The binder covered a surface of a bacterial SnoaL-like domain-containing protein made up mostly of loops, with a short stretch of helix alongside. Hydrophobic side chains and exposed backbone formed much of this patch, accompanied by several lysines and an arginine.

Target sequence: MSTPNLDIARRFVQAVERGATAEALRPFFDPALSHHEYPNRLFPKGVKRDVQAMLESSEKGQKVLSSQRYEIRGAVASGDEVALEIDWTGTLSVPLGTLKPGDTLHAMIGQFFTFRDGRIVSLRNYDCYDPF

Starting binder, a 93-residue minibinder: SKKYSFKSPKEAYRAAVRVMKEFLKLAGFPGADEMEELMMNFELDDEEVEEALSDYLEVIERQKAKGKVTEEEAERLARKVEEIREAFRRSRQ

The two are predicted to dock like this:
């Protein structure tokens, strides 16, 4: 059981939800962070990110969303691993696919964390967007 | 429009995204570049392209009504979207 790592994962999600970017997110990451966003509607081929790319991506995300919500529906923690089931909603500030500014984008997200020394060293996202 | 000719739905959609990027910048949206970057990776079928083009016209009209762009700017960019839609419909023949 890794209550501290679960708490860190929750704080990370809450920080992202509240609009944290770049330097506010950096303390969550191990310098060797590997992030993998598996293929989904926004990134049909998926994307892999290191720490720098994650920080840049967080800034880009804030420019296309006026708000977002992460509702944690479930969590499992064991050792250095945490898995979250998240009901995610983002309100768009730009058009995206068939969605218009002010519309909401919805996804069920599986987010998997591996921790090292209380920092995220591996992050994997399975983003199941509603059709749009 | 005689100005556009597309080989695929993807080409038509991408042309429209570029018009919307210009529109968003004129309207003062901070995420125009980021919208374009995301949308260029999309794979839309014919029906989805048609819907997106119609939605873009609605967005332009709504922002004009809010005073975010001039009537002249809105009309110019809406005409470009309409020309792309016309060319897209021809390419499906």
């Amino acid at each position: 059981m890794s209550t501290p790592n679960l708490d860190i994962a929750r704080r990370f999600v809450q920080a992202v939800e509240r609009g944290a970017t770049a330097e506010a997110l950096r303390p969550f990451f191990d310098p060797a962070l590997s992030h993998h966003e598996y293929p989904n509607r926004l990134f049909p081929k998926g994307v892999k990110r290191d720490v720098q790319a994650m920080l840049e991506s967080s800034e880009k995300g804030q420019k296309v969303l006026s708000s977002q919500r992460y509702e944690i529906r479930g969590a499992v923690a064991s050792g250095d691993e945490v898995a979250l089931e998240i009901d995610w909603t983002g309100t768009l500030s730009v058009p995206l696919g068939t969605l218009k500014p002010g519309d909401t984008l919805h996804a069920m997200i599986g987010q998997f964390f591996t921790f090292r020394d209380g920092r995220i060293v591996s992050l994997r996202n399975y983003d199941c967007y509603d059709p749009f | 429009s005689k100005k556009y000719s597309f080989k695929s739905p993807k080409e038509a959609y991408r042309a429209a995204v570029r018009v919307m990027k210009e529109f968003l910048k004129l309207a003062g949206f901070p995420g125009a570049d980021e919208m374009e970057e995301l949308m260029m990776n999309f794979e839309l079928d014919d029906e989805e392209v048609e819907e997106a083009l119609s939605d873009y016209l609605e967005v332009i009209e709504r922002q004009k009504a809010k005073g975010k762009v001039t009537e002249e700017e809105a009309e110019r960019l809406a005409r470009k979207v309409e020309e792309i839609r016309e060319a897209f419909r021809r390419s499906r023949q």

All structures and effects on binding were computed rather than measured, and the predictions may be mistaken.

At the start, binder residues L24, F29, M35, M39 and Y56 lay against the target loop from S93 to G97, while E51, D55, E58 and V59 followed it onward to P101. Binder L38 and F42 met a hydrophobic group around target F43 and L96. Binder E34, E37 and E48 formed salt bridges with target K63, K60 and R41, respectively. Each step made one mutation in the working design, meaning the best binder up to that point, and was judged against it.

## Step 1

Mutating L to Q at position 38, in the binder's second helix, was predicted to weaken binding. The leucine had nestled against target F43, V64 and L96. Glutamine kept L96 and hydrogen-bonded to the backbone of target L42, but gave up F43 and V64, and binder F29 left target S93. The polar contact apparently did not repay the lost hydrophobic packing.

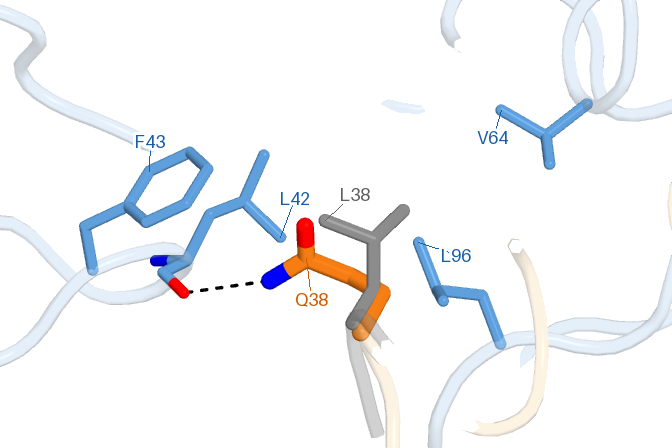
L to Q at position 38, with the old side chain in gray, the new one in orange and target L42, F43, V64 and L96 in blue. Here and below, any dashes link polar atoms that lie close in one sampled model; some don't hold up in repeat predictions, and the text doesn't count them.

## Step 2

Computed binding went down sharply with P to W at position 30. This binder loop proline had only grazed target K63, and the variant could not be placed reliably. Proline may have held the loop in a useful shape, or tryptophan may have been too bulky.

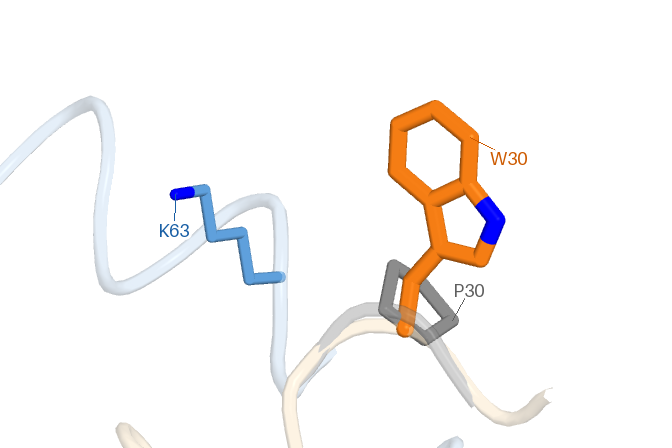
P to W at position 30, shown with target K63.

## Step 3

With R to E at position 62, in the binder's third helix, predicted affinity increased. Neither side chain touched the target consistently. Elsewhere, binder F42 traded target L96 for R41, binder E48 reached target T98, and binder D55 lost its salt bridge to target K100. These shifts offered no clear explanation, although added negative charge may suit a lysine-bearing surface. E62 was carried forward.

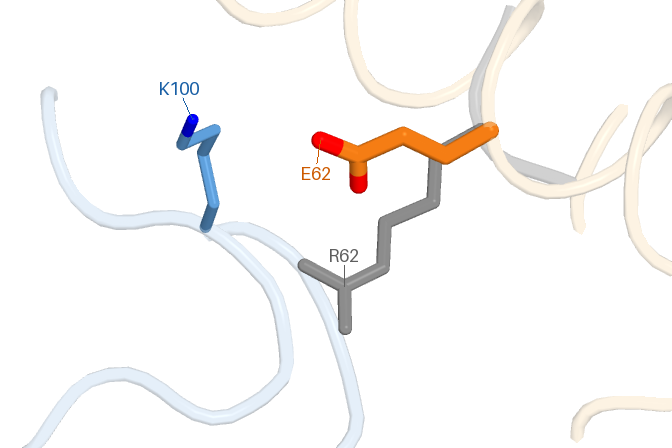
R to E at position 62, shown with target K100.

## Step 4

The mutation M to P at position 35 was predicted to weaken binding greatly. Both residues contacted target V94, but proline lacks a backbone amide hydrogen and probably distorted the second helix. A backbone hydrogen bond that linked binder E43 to target R41 in the working design also disappeared.

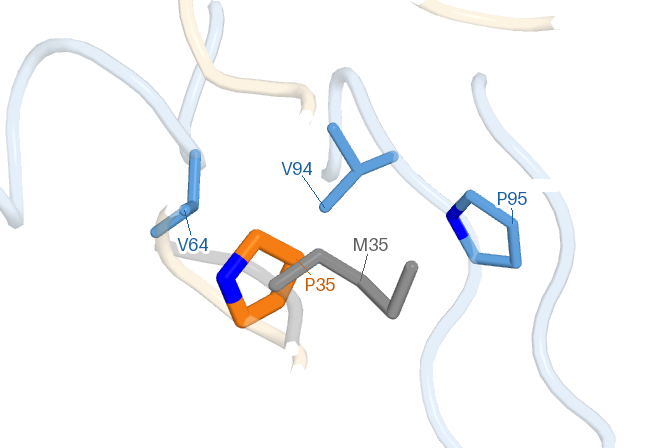
M to P at position 35, with target V64, V94 and P95.

## Step 5

Predicted affinity decreased on changing L to I at position 24, in the first helix. Isoleucine met target V94 and P95 just as leucine had, but the contacts of binder F29 with target S93 and of binder E43 with target R41 were lost. Branching closer to the backbone may have disturbed the fit.

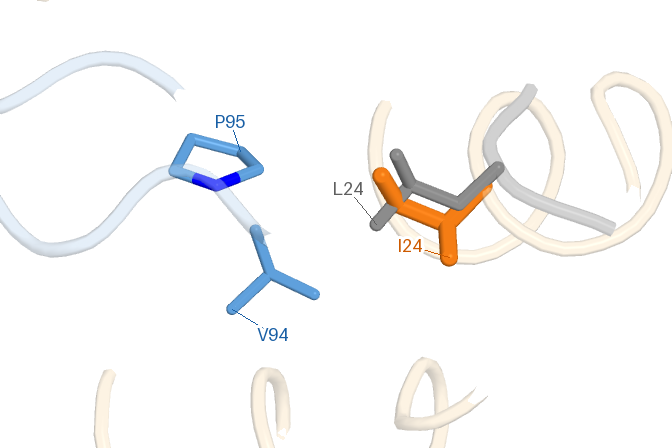
L to I at position 24, with target V94 and P95.

## Step 6

Changing L to E at position 38 sent computed binding down steeply. Leucine's packing against target F43, V64 and L96 gave way to glancing contact with L42, F43 and L96. Placing a charge in these hydrophobic surroundings was probably costly, which would explain a larger loss than with neutral glutamine.

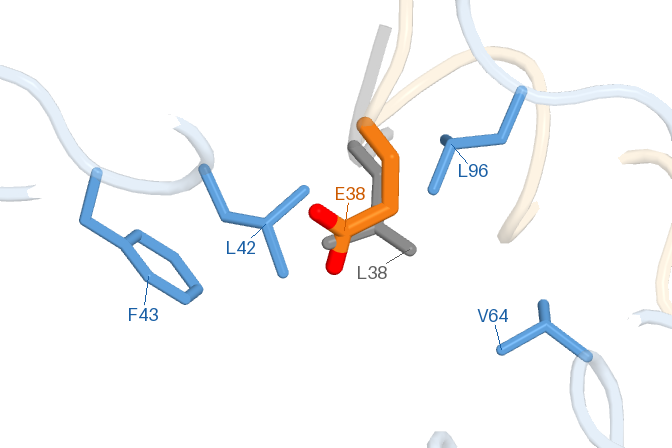
L to E at position 38, with target L42, F43, V64 and L96.

## Step 7

A large decrease in predicted affinity followed G to W at position 31. The glycine, in a binder loop, had lightly brushed target K63, V64 and V94, and no dependable arrangement emerged for the variant. There was probably too little room for an indole ring, or the loop needed glycine's backbone freedom.

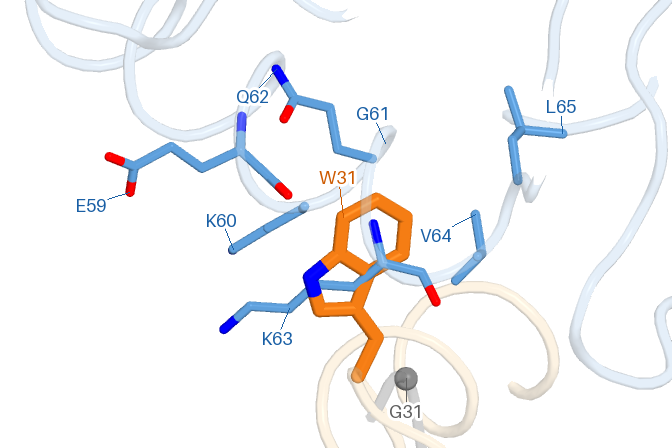
G to W at position 31, laid onto the earlier design's pose, with target residues E59 to L65.

## Step 8

Computed binding went down with M to I at position 39, in the second helix. Either side chain rested on target L96. Binder M35 gained contact with target P95, while binder E43 lost its hydrogen bond to target R41. The local contacts did not explain the decline, though a rigid, branched side chain may fit poorly here.

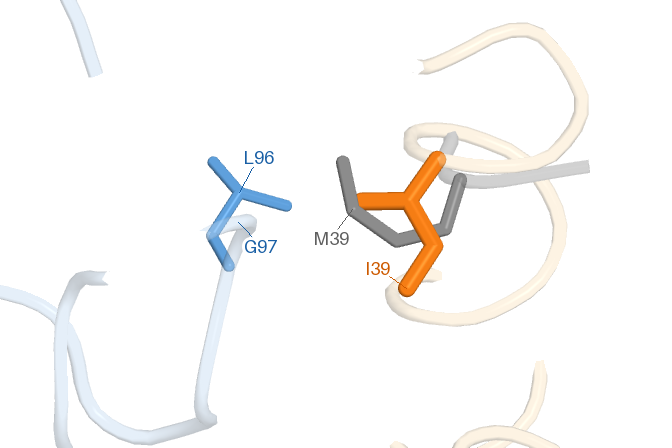
M to I at position 39, with target L96 and G97.

## Step 9

The mutation L to N at position 38 was predicted to weaken binding. Asparagine lost leucine's contact with target F43 and only skimmed V64 and L96. Binder M35 and M39 gained packing against target P95, but this apparently could not make up for a small polar residue in a hydrophobic site.

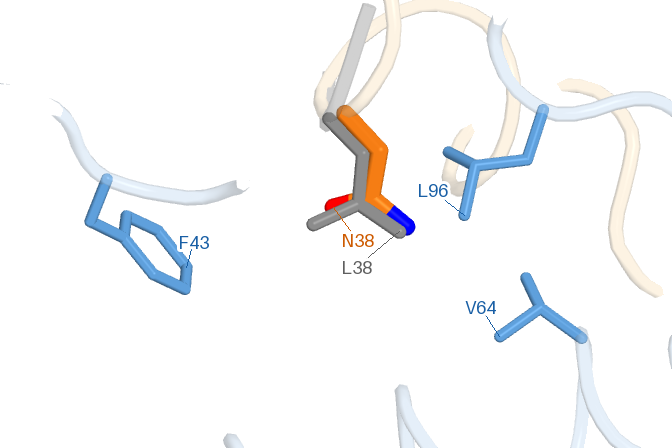
L to N at position 38, with target F43, V64 and L96.

## Step 10

For E to R at position 43, in a binder loop, predicted affinity decreased. The backbone hydrogen bond to target R41 dwindled to a faint contact, and binder F42 shifted from target R41 to L96. Repulsion between the arginines may have displaced the loop.

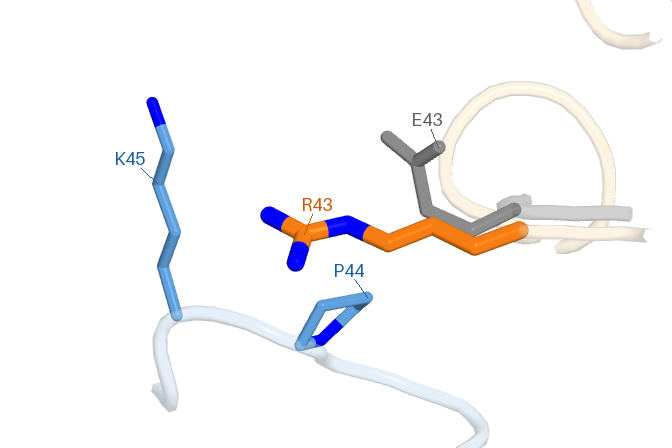
E to R at position 43, with target P44 and K45.

## Step 11

Mutating E to H at position 58, in the third helix, brought computed binding down. In the working design, the glutamate formed a salt bridge with target K100. Histidine still lay against that lysine but, being mostly uncharged, presumably offered less attraction.

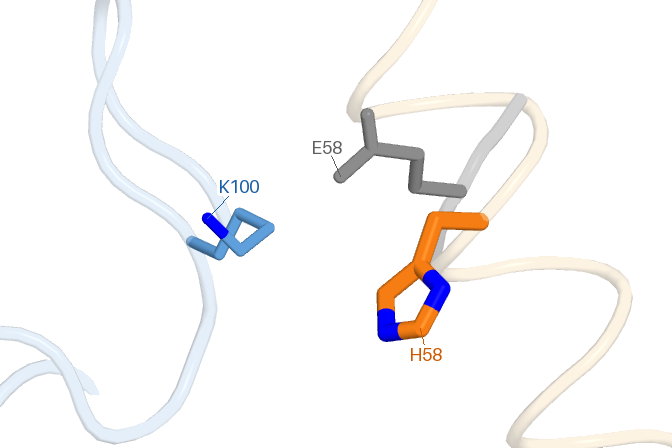
E to H at position 58, with target K100.

## Step 12

Predicted affinity decreased with L to F at position 38. Phenylalanine kept leucine's target partners, F43, V64 and L96, although binder E43 lost its bond to target R41. Together with the polar replacements, this suggested that the site favored leucine's size and shape as well as its hydrophobicity.

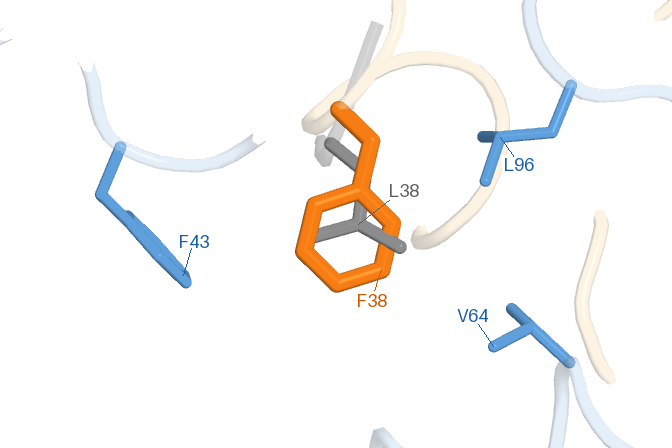
L to F at position 38, with target F43, V64 and L96.

## Step 13

Changing E to K at position 58 was predicted to weaken binding markedly. The salt bridge vanished, and the new lysine scarcely reached target K100. Among other shifts, binder E48 lost contact with target T98. Like charges probably repelled each other, consistent with a heavier penalty than for histidine.

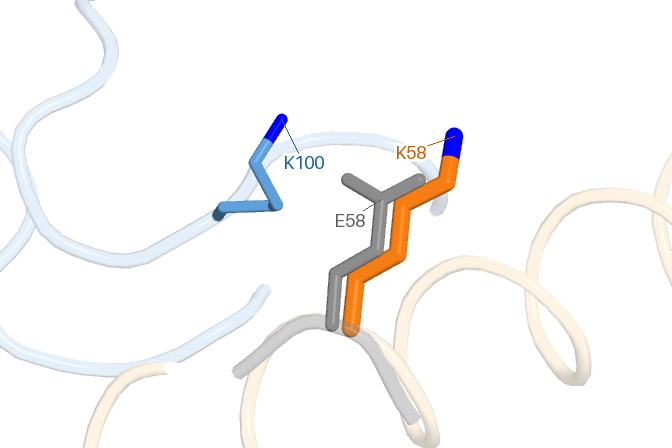
E to K at position 58, with target K100.

## Step 14

With M to N at position 39, computed binding went up substantially. Asparagine retained methionine's packing against target L96 and added hydrogen bonds to the backbone of target P95 and G97. Its short amide probably satisfied exposed backbone groups in a way that neither methionine nor isoleucine could.

Binder M35 also gained target P95, and binder F42 moved from target R41 to L96. The bond from binder E43 to target R41 was lost here too, so its loss alone was unlikely to explain the earlier declines. N39 joined E62 in the working design.

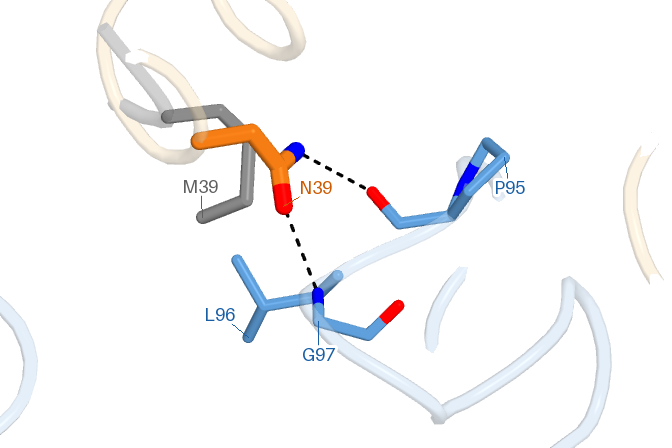
M to N at position 39, with target P95, L96 and G97.

## Step 15

The mutation D to N at position 55, in the third helix, was predicted to strengthen binding. The aspartate had been touching target K100 without a salt bridge. Asparagine preserved that contact and hydrogen-bonded to the backbone of target T98, plausibly because its amide supplies a donor that aspartate lacks. Binder N41 and L44 also came to rest on target F43 and G97, respectively. N55 was kept.

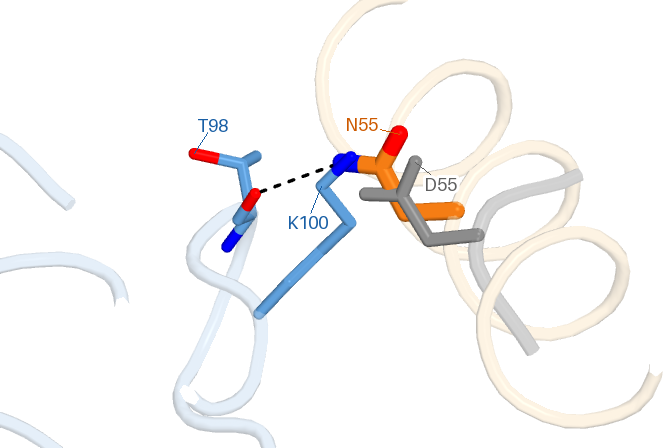
D to N at position 55, with target T98 and K100.

## Step 16

Predicted affinity decreased sharply on mutating N to I at position 39. The hydrogen bonds to target P95 and G97 and the packing against L96 all disappeared, leaving isoleucine without a lasting partner. This supported the inference that polar contact with the backbone mattered more here than hydrophobic bulk.

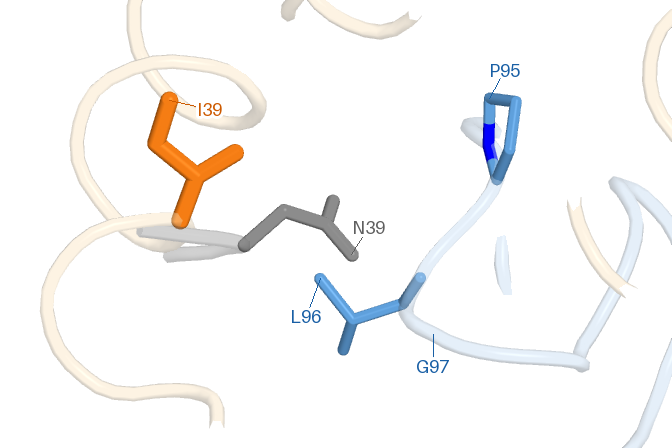
N to I at position 39, with target P95, L96 and G97.

## Step 17

Computed binding went down after A to R at position 52, in the third helix. Arginine pressed against target G97, which alanine had hardly reached, but binder N41, F42 and L44 lost their respective contacts with target F43, L96 and G97. The long side chain may have crowded its neighbors away from the target.

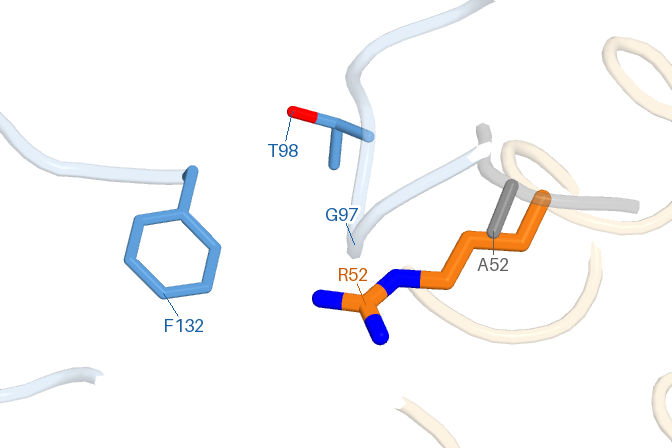
A to R at position 52, with target G97, T98 and F132.

## Step 18

Changing E to K at position 51 left predicted affinity essentially unchanged. Both side chains leaned on target T98 from the third helix, suggesting a contact that depended little on charge. The working design retained E51.

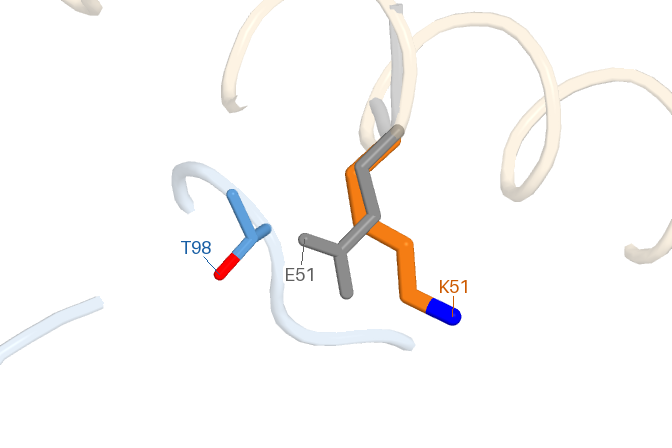
E to K at position 51, with target T98.

## Step 19

For E to W at position 62, computed binding held about steady. Glutamate had made only marginal contact with target K100, whereas tryptophan settled against target P101. The new packing may have been worth little, or may have offset the loss of a helpful charge. E62 stayed.

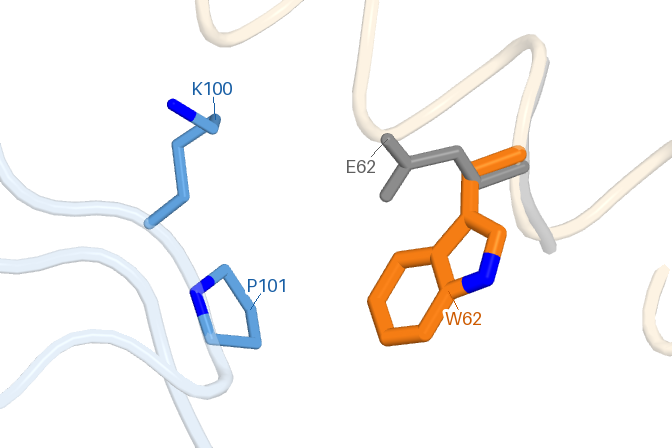
E to W at position 62, with target K100 and P101.

## The final design

The best design overall came from step 15 and combined R to E at position 62, M to N at position 39 and D to N at position 55. Its computed binding was far stronger than that of the starting binder, and its interface was predicted with confidence.

Final sequence: SKKYSFKSPKEAYRAAVRVMKEFLKLAGFPGADEMEELNMNFELDDEEVEEALSNYLEVIEEQKAKGKVTEEEAERLARKVEEIREAFRRSRQ

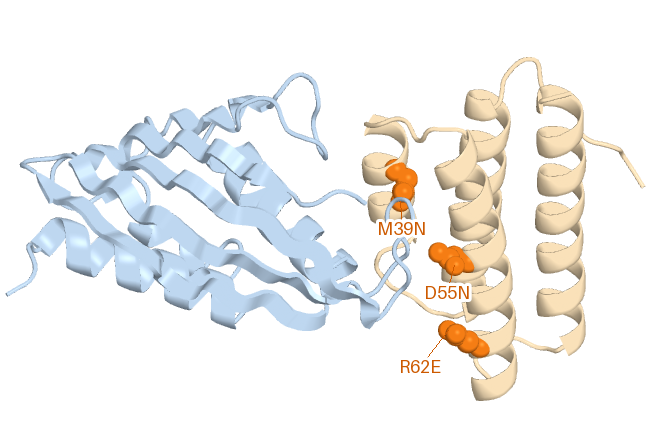
The whole final complex, with the target in pale blue, the binder in pale orange and the side chains that differ from the start as orange spheres.

## What the predictions favored

The predictions favored a binder that combined fitted hydrophobic packing with hydrogen bonds to the target's loop backbone. Leucine was the best residue tried at binder position 38, against target F43, V64 and L96, while binder L24 and M35 covered target V94 and P95. Binder F42 and Y56 added aromatic packing but were never varied. Asparagine was preferred at positions 39 and 55, where it engaged the backbone of target P95, G97 and T98. Glutamate at position 58 suited target K100, and the untested binder residues E34, E37 and E48 paired with other basic side chains.

Binder positions 51 and 62 tolerated some variation. The predictions disfavored polar, charged or aromatic replacements at 38, isoleucine at 24 or 39, proline within the helix at 35, tryptophan in the loop at 30 or 31, and positively charged side chains at 43, 52, 58 or 62.